The starting design was a 78-residue minibinder directed at the ribonuclease VapC from Pseudomonadota.

Target sequence: MQTQYLLDTNICIYISKHQPENVRQHFEKHLPSRNILISVVTLGELRFGAEKSQSKEKALKVIDEFTSMIQVAELDEDVADHYAQIRQALSSQGQIIGSNDLWLAAHARANNWVMVTNNEKEFLRVDGLRVENWVSTPL

Starting binder: GDQVVREELKEEIERLIARAERLIAERNGDKNNPASPVFIYARSILNYVLENIEGDLDDLIERVEYNKRLIREVLEAQ

Co-folded model of the target and the binder:
């Protein structure tokens, strides 16, 4: 029963740039275990960034290299159930989370994965979600 | 001083990149092999160091030494 880690877009960008130090150390620790994932939602955000880039081909090659080191997870109906539950729970409390972050929270919670983000305050509002911040937490 | 060390480091990096490329090629892109992601990452570190060869020498050396340990430990585990 190995812990799985779901990364958000900003964490992926940090890893690709080989800094900051805390993110690098966490990634290096887990890489041999093959337990690092991104959602297809995050892949879409990364590819959108490449579409906007002055150097699209170079940006796509960086993304391709990164995805060759980790796993990309698809969305399914269980994630949709968690999405609806989380959205309703936050809305009833007068709280808003960004649409893609809501999908990531649902994706991680449905699978009991750890959500890895530097925006931990937003994700900690989601009940039952395990959250780690690899930017602020030393290894 | 430092320029001689950077030149020696650059030569070592080039050799290590060639090694990492061979290790990747020997596995023919098999992502299910637990060593493949590690060797791909190792190459990425080495390219980063080469692109930043004029940077903080202690940081560059540390990254190269980590790279060598990482590859060694993965190979010993196979």
């Amino acid at each position: 029963m190995q812990t799985q880690y779901l990364l958000d877009t900003n964490i992926c960008i940090y890893i690709s740039k080989h800094q900051p130090e805390n993110v690098r150390q966490h990634f290096e620790k887990h890489l041999p275990s093959r337990n690092i994932l991104i959602s297809v939602v995050t892949l879409g955000e990364l590819r959108f960034g490449a579409e906007k880039s002055q150097s699209k081909e170079k940006a796509l090659k960086v993304i391709d290299e990164f995805t060759s080191m980790i796993q990309v997870a698809e969305l399914d109906e269980d994630v949709a159930d968690h999405y609806a539950q989380i959205r309703q729970a936050l809305s009833s409390q007068g709280q808003i989370i960004g649409s893609n972050d809501l999908w990531l929270a649902a994706h991680a919670r449905a699978n009991n994965w750890v959500m890895v983000t530097n925006n931990e305050k937003e994700f900690l509002r989601v009940d039952g979600l395990r959250v780690e911040n690899w930017v602020s937490t030393p290894l | 001083g430092d320029q001689v060390v950077r030149e020696e480091l650059k030569e070592e990096i080039e050799r290590l990149i060639a090694r990492a490329e061979r290790l990747i090629a020997e596995r023919n892109g098999d992502k299910n092999n637990p060593a493949s992601p590690v060797f791909i990452y190792a190459r990425s570190i080495l390219n980063y160091v080469l692109e930043n060869i004029e940077g903080d020498l202690d940081d560059l050396i540390e990254r190269v030494e980590y790279n060598k340990r990482l590859i060694r430990e993965v190979l010993e585990a196979q």

The binder sat with its second and third helices against a largely helical patch of VapC. From helix 2, Pro37, Ile40 and Tyr41 gathered around the target's Met69, while Ser44, Ile45 and Tyr48 met the target's His18, a loop residue. From helix 3, Glu62 and Arg63 lay beside the target's Arg24. All structures and binding effects here are model predictions, and experiments might show something different.

## Mutant 1: Position 45

With glutamate in place of Ile45 in helix 2, predicted binding was far stronger than in the starting design. Isoleucine had only rested against the target's His18, whereas glutamate hydrogen-bonded to it. The binder's Ser44 lost its own bond to that histidine, and Tyr48 gained one to the target's Gln19. A polar partner for the histidine apparently outweighed having a negative charge near the target's Glu28. This mutant became the parent sequence, the base for further changes.

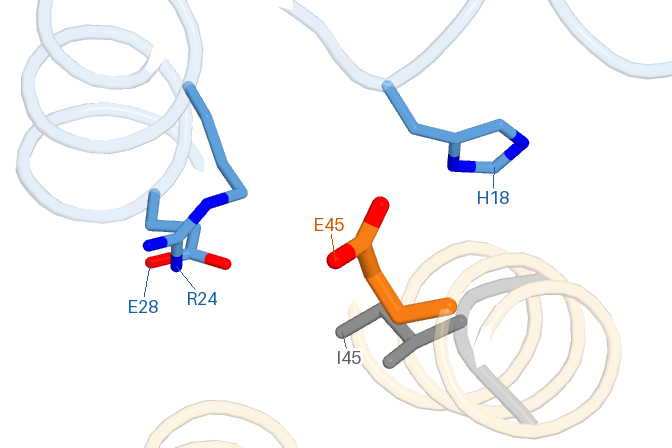
Glutamate (orange) in place of Ile45 (gray), with the target's His18, Arg24 and Glu28 in blue. Only one of the repeated predictions is pictured each time, with dashes for its possible hydrogen bonds; the text goes by what most predictions agree on, which may be fewer bonds.

## Mutant 2: Position 37

Introduced into the parent sequence, valine in place of Pro37 was predicted to loosen binding. Proline had touched the target's Met69, and valine reached Leu31 and Arg34 there as well. The added contact did not help, perhaps because proline's rigid ring suits this early part of helix 2. Proline stayed.

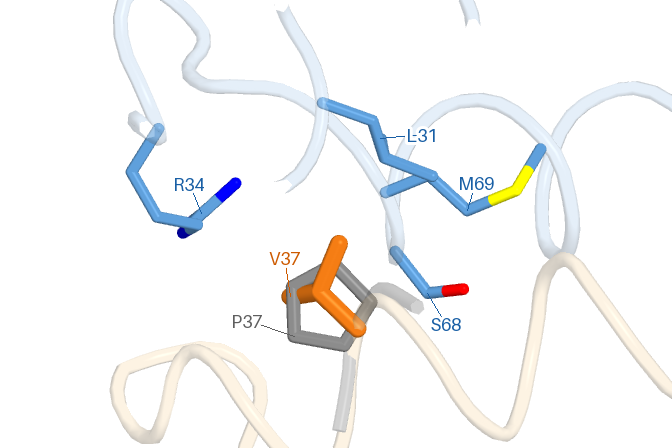
Valine in place of Pro37, with the target's Leu31, Arg34, Ser68 and Met69.

## Mutant 3: Position 62

Serine in place of Glu62 in helix 3 gave what was expected to be a poorer binder, and was dropped. Glutamate had formed a salt bridge with the target's Arg24, while the short, neutral serine found no lasting partner. Losing that charge pair is the likely cost.

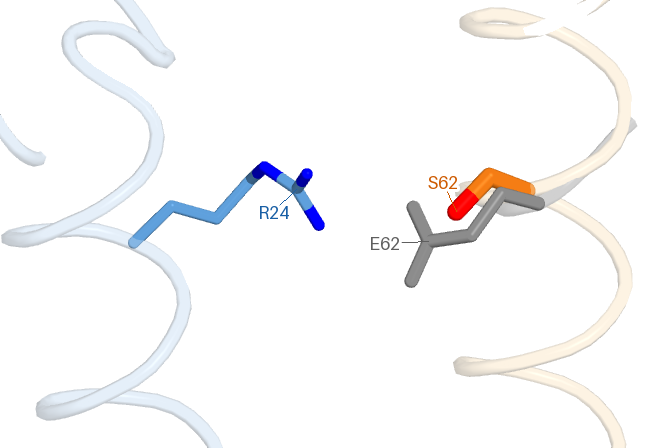
Serine in place of Glu62, with the target's Arg24.

## Mutant 4: Position 32

With glutamine in place of Asn32 in a binder loop, modelled binding was far weaker than in the parent sequence. Asparagine had only grazed the target's Arg34, and glutamine made no consistent contact. Farther away, the binder's Arg43 lost its salt bridge to the target's Glu65. The local contacts do not explain so large a drop. Asparagine was kept.

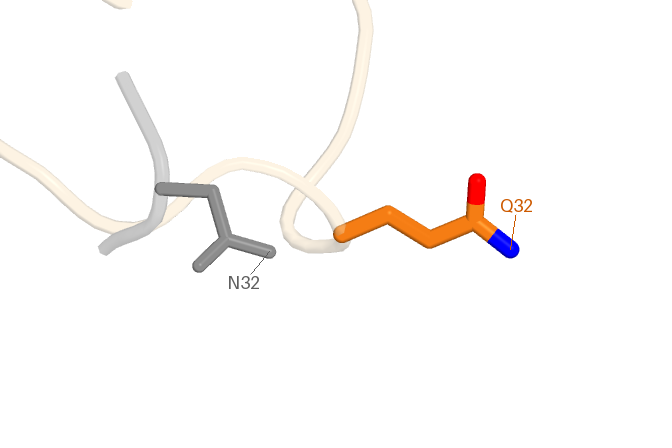
Glutamine in place of Asn32, with the old binder laid onto the new pose and no target residue near enough to draw.

## Mutant 5: Position 70

Putting methionine in place of Leu70 in helix 3 tightened predicted binding. Leucine had scarcely reached the target's Pro32, but methionine settled against it, plausibly because its side chain is longer and more flexible. The binder's Pro37 also met the target's Leu31, and Tyr66 gained a hydrogen bond to the backbone of the target's Glu28. The change was carried forward.

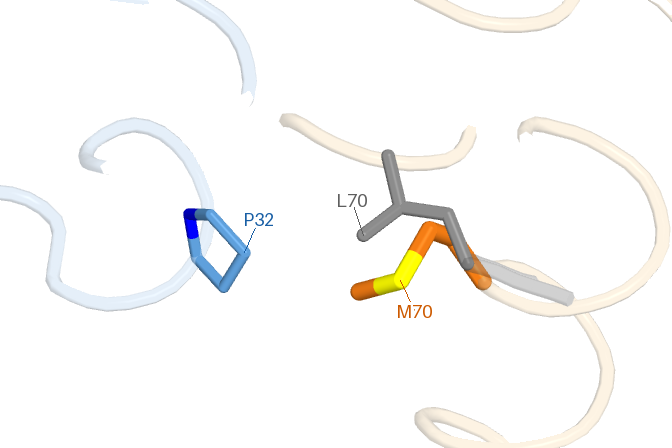
Methionine in place of Leu70, with the target's Pro32.

## Mutant 6: Position 37

Arginine in place of Pro37 made for a poorer predicted binder than the parent sequence, and was set aside. Proline now touched the target's Leu31, Arg34 and Met69. Arginine gave up the leucine contact and brought a positive charge close to the target's Arg34, so repulsion may have compounded the loss of proline's shape.

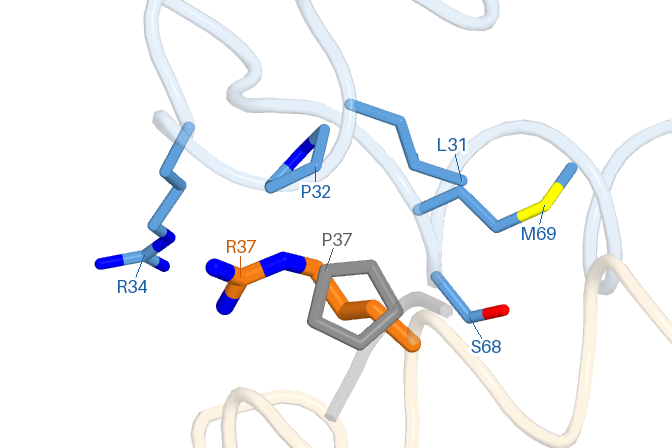
Arginine in place of Pro37, with the target's Leu31, Pro32, Arg34 and Met69.

## Mutant 7: Positions 41, 62 and 63

With leucine in place of Tyr41, alanine in place of Glu62 and tyrosine in place of Arg63, computed binding was far weaker. The mutant could not be placed reliably on the target. In the parent sequence, Tyr41 lay against the target's Phe27, Leu31 and Met69 and hydrogen-bonded to its Glu28. The binder's Glu62 paired with the target's Arg24, and Arg63 bonded to the backbone of the target's His18. This mutant alone cannot show which loss mattered most, and none of its changes was kept.

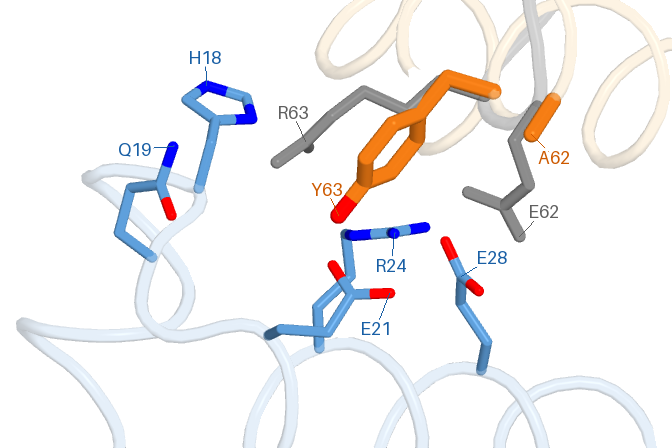
Tyrosine in place of Arg63 and alanine in place of Glu62, laid onto the earlier pose beside the target's His18, Glu21, Arg24 and Glu28.

## Mutant 8: Position 63

On its own, glutamate in place of Arg63 was predicted to loosen binding greatly. An acid might look attractive here, since this helix 3 arginine lay against the target's like-charged Arg24. Yet arginine also donated a hydrogen bond to the backbone of the target's His18, which a charged glutamate side chain cannot do. That may explain the result, though the mutant had no dependable pose to inspect. Arginine remained.

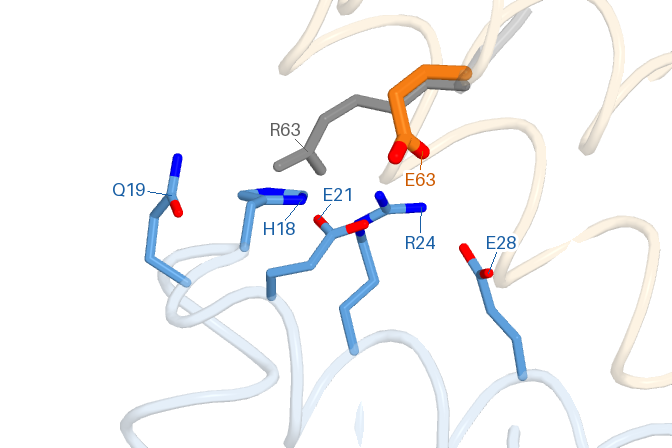
Glutamate in place of Arg63, laid onto the earlier pose beside the target's His18, Glu21, Arg24 and Glu28.

## Mutant 9: Position 62

Tryptophan in place of Glu62 yielded a poorer binder in the prediction, and was not retained. Its ring leaned on the target's Arg24, and the change removed a negative charge near the target's Glu21. Neither seemed to make up for the lost salt bridge.

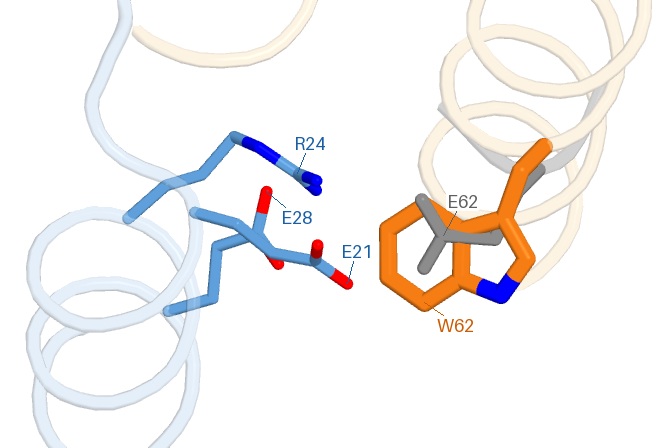
Tryptophan in place of Glu62, with the target's Glu21, Arg24 and Glu28.

## Mutant 10: Position 62

With tyrosine in place of Glu62, modelled binding was weaker than in the parent sequence. Like tryptophan, tyrosine lay against the target's Arg24 without offering an opposite charge. Small and large neutral residues had both fallen short, suggesting that charge mattered more than size. Glutamate stayed.

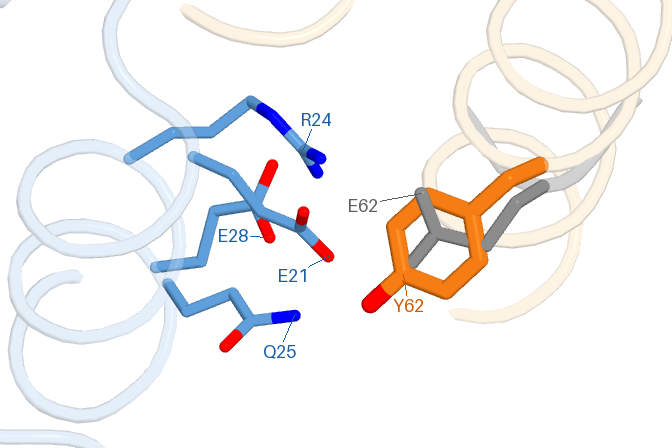
Tyrosine in place of Glu62, with the target's Glu21, Arg24, Gln25 and Glu28.

## Mutant 11: Position 45

Built into the parent sequence, leucine in place of Glu45 sharply loosened predicted binding, and was discarded. Like the original isoleucine, leucine touched the target's His18 without hydrogen-bonding to it. The binder's Ser44 bonded to the histidine instead, while its Asp59 and Glu62 lost salt bridges to the target's Arg24. Both hydrophobic residues thus pointed to a preference for a hydrogen-bonding side chain here.

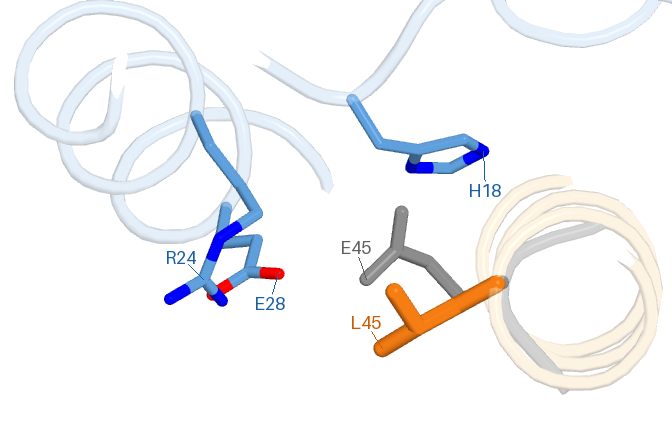
Leucine in place of Glu45, with the target's His18, Arg24 and Glu28.

## Mutant 12: Position 66

Threonine in place of Tyr66 in helix 3 gave a better predicted binder. Tyrosine had pressed against the target's Glu28 and bonded to its backbone. Threonine only brushed that residue, which the binder's Met70 now contacted, and Tyr48 lost its bond to the target's Gln19. The smaller side chain may have made room for methionine, but the contacts do not clearly explain the gain. The change joined the parent sequence.

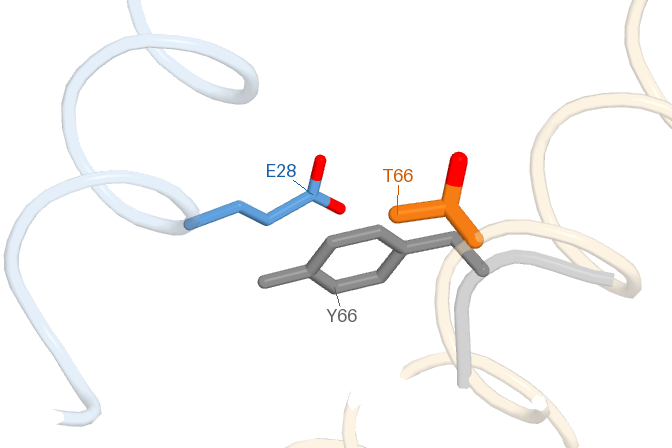
Threonine in place of Tyr66, with the target's Glu28.

## Mutant 13: Positions 37, 44 and 58

With arginine in place of Pro37, isoleucine in place of Ser44 and glutamate in place of Asp58, computed binding was weaker. Arginine again sat near the target's Arg34. Isoleucine traded serine's hydrogen bond to the target's Glu65 for packing against that residue and Met69, while binder position 58 in helix 3 stayed clear of the target. Arginine had been unfavorable alone in an earlier parent sequence, making it a plausible contributor, but its share here is unknown. All three were dropped.

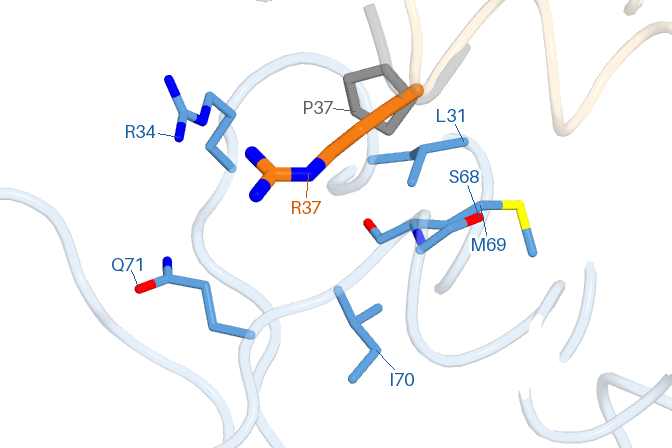
Arginine in place of Pro37, with the target's Leu31, Arg34, Ser68 and Met69.

## Mutant 14: Positions 36, 67 and 74

Together, valine in place of Ser36, isoleucine in place of Asn67 and alanine in place of Val74 were predicted to tighten binding. Ser36 in helix 2 had skimmed the target's Arg34, and Asn67 in helix 3 the target's Glu28, but none of the three new residues held a target contact. Elsewhere, the binder's Lys31 and Asn32 gained backbone hydrogen bonds to the target's Arg34. The benefit may have come indirectly from how this loop sat, and no single change can take the credit. All three were carried forward.

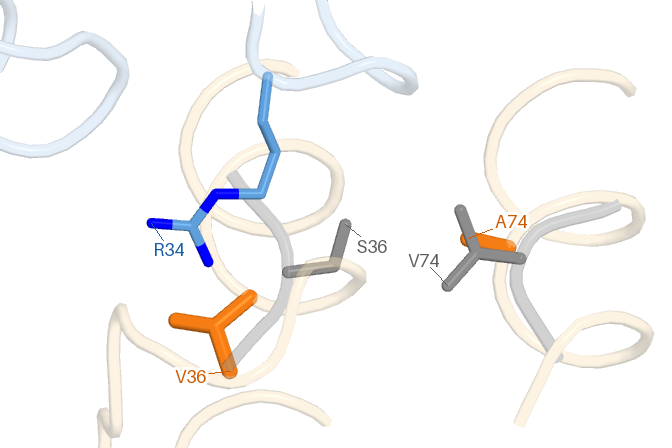
Valine in place of Ser36 and alanine in place of Val74, with the target's Arg34.

## Mutant 15: Position 48

Threonine in place of Tyr48 in helix 2 produced a far poorer predicted binder. It kept tyrosine's contact with the target's His18 and even added a hydrogen bond. However, the binder's Arg63 lost its bond to that histidine's backbone, and Glu62 lost its salt bridge to the target's Arg24. New salt bridges elsewhere did not compensate. The aromatic ring may help hold this arrangement together, and it was retained.

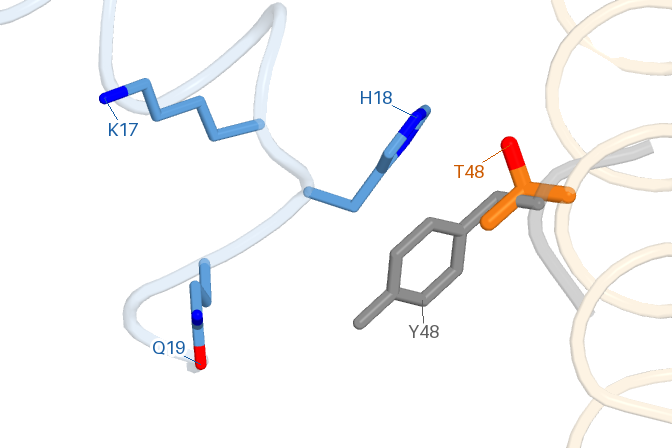
Threonine in place of Tyr48, with the target's Lys17, His18 and Gln19.

## Mutant 16: Position 40

With threonine in place of Ile40 in helix 2, modelled binding was weaker than in the parent sequence. Threonine still touched the target's Met69 and also met its Glu65, but a smaller, polar side chain probably suits methionine less well. The binder's Glu62 salt bridge and Arg63 hydrogen bond were again lost. Isoleucine stayed.

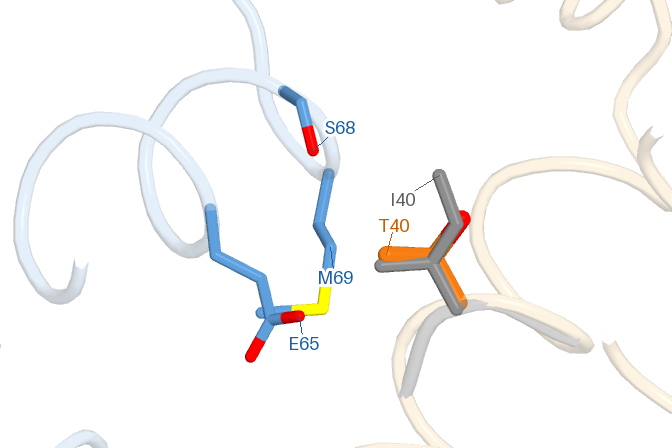
Threonine in place of Ile40, with the target's Glu65, Ser68 and Met69.

## What VapC wants from a binder

The best design overall was mutant 14, carrying Val36, Glu45, Thr66, Ile67, Met70 and Ala74. Its predicted binding was far stronger than the starting design's, and its interface was modelled with confidence.

Final binder: GDQVVREELKEEIERLIARAERLIAERNGDKNNPAVPVFIYARSELNYVLENIEGDLDDLIERVETIKRMIREALEAQ

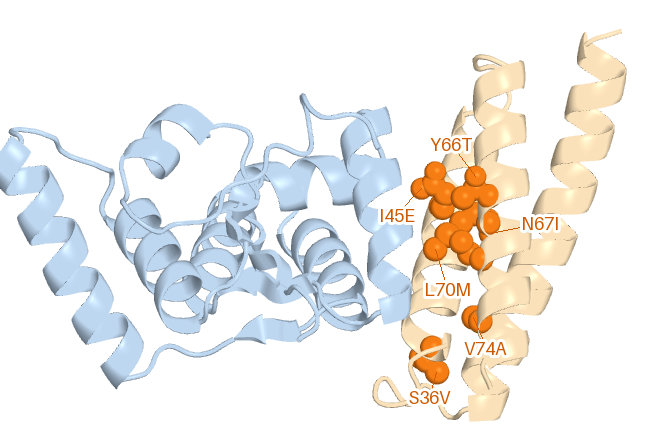
The whole final complex, with the target in pale blue, the binder in pale orange and side chains that differ from the start as orange spheres.

Around the target's His18, the predictions favor a binder with a hydrogen-bonding glutamate at 45, an aromatic tyrosine at 48 and an arginine at 63 that reaches the histidine's backbone. They also favor glutamate at binder position 62, paired with the target's Arg24. Against the hydrophobic patch around the target's Met69, the preferred binder has a rigid proline at 37, a nonpolar isoleucine at 40 and a tyrosine at 41, though the last was never changed alone. Farther along helix 3, methionine at 70 and a small threonine at 66 are favored.

The predictions argue against giving the binder an aliphatic residue at 45, a neutral one at 62, an acid at 63 or threonine at 40 or 48. They also favor leaving its Asn32 and Pro37 in place, modest as their contacts look.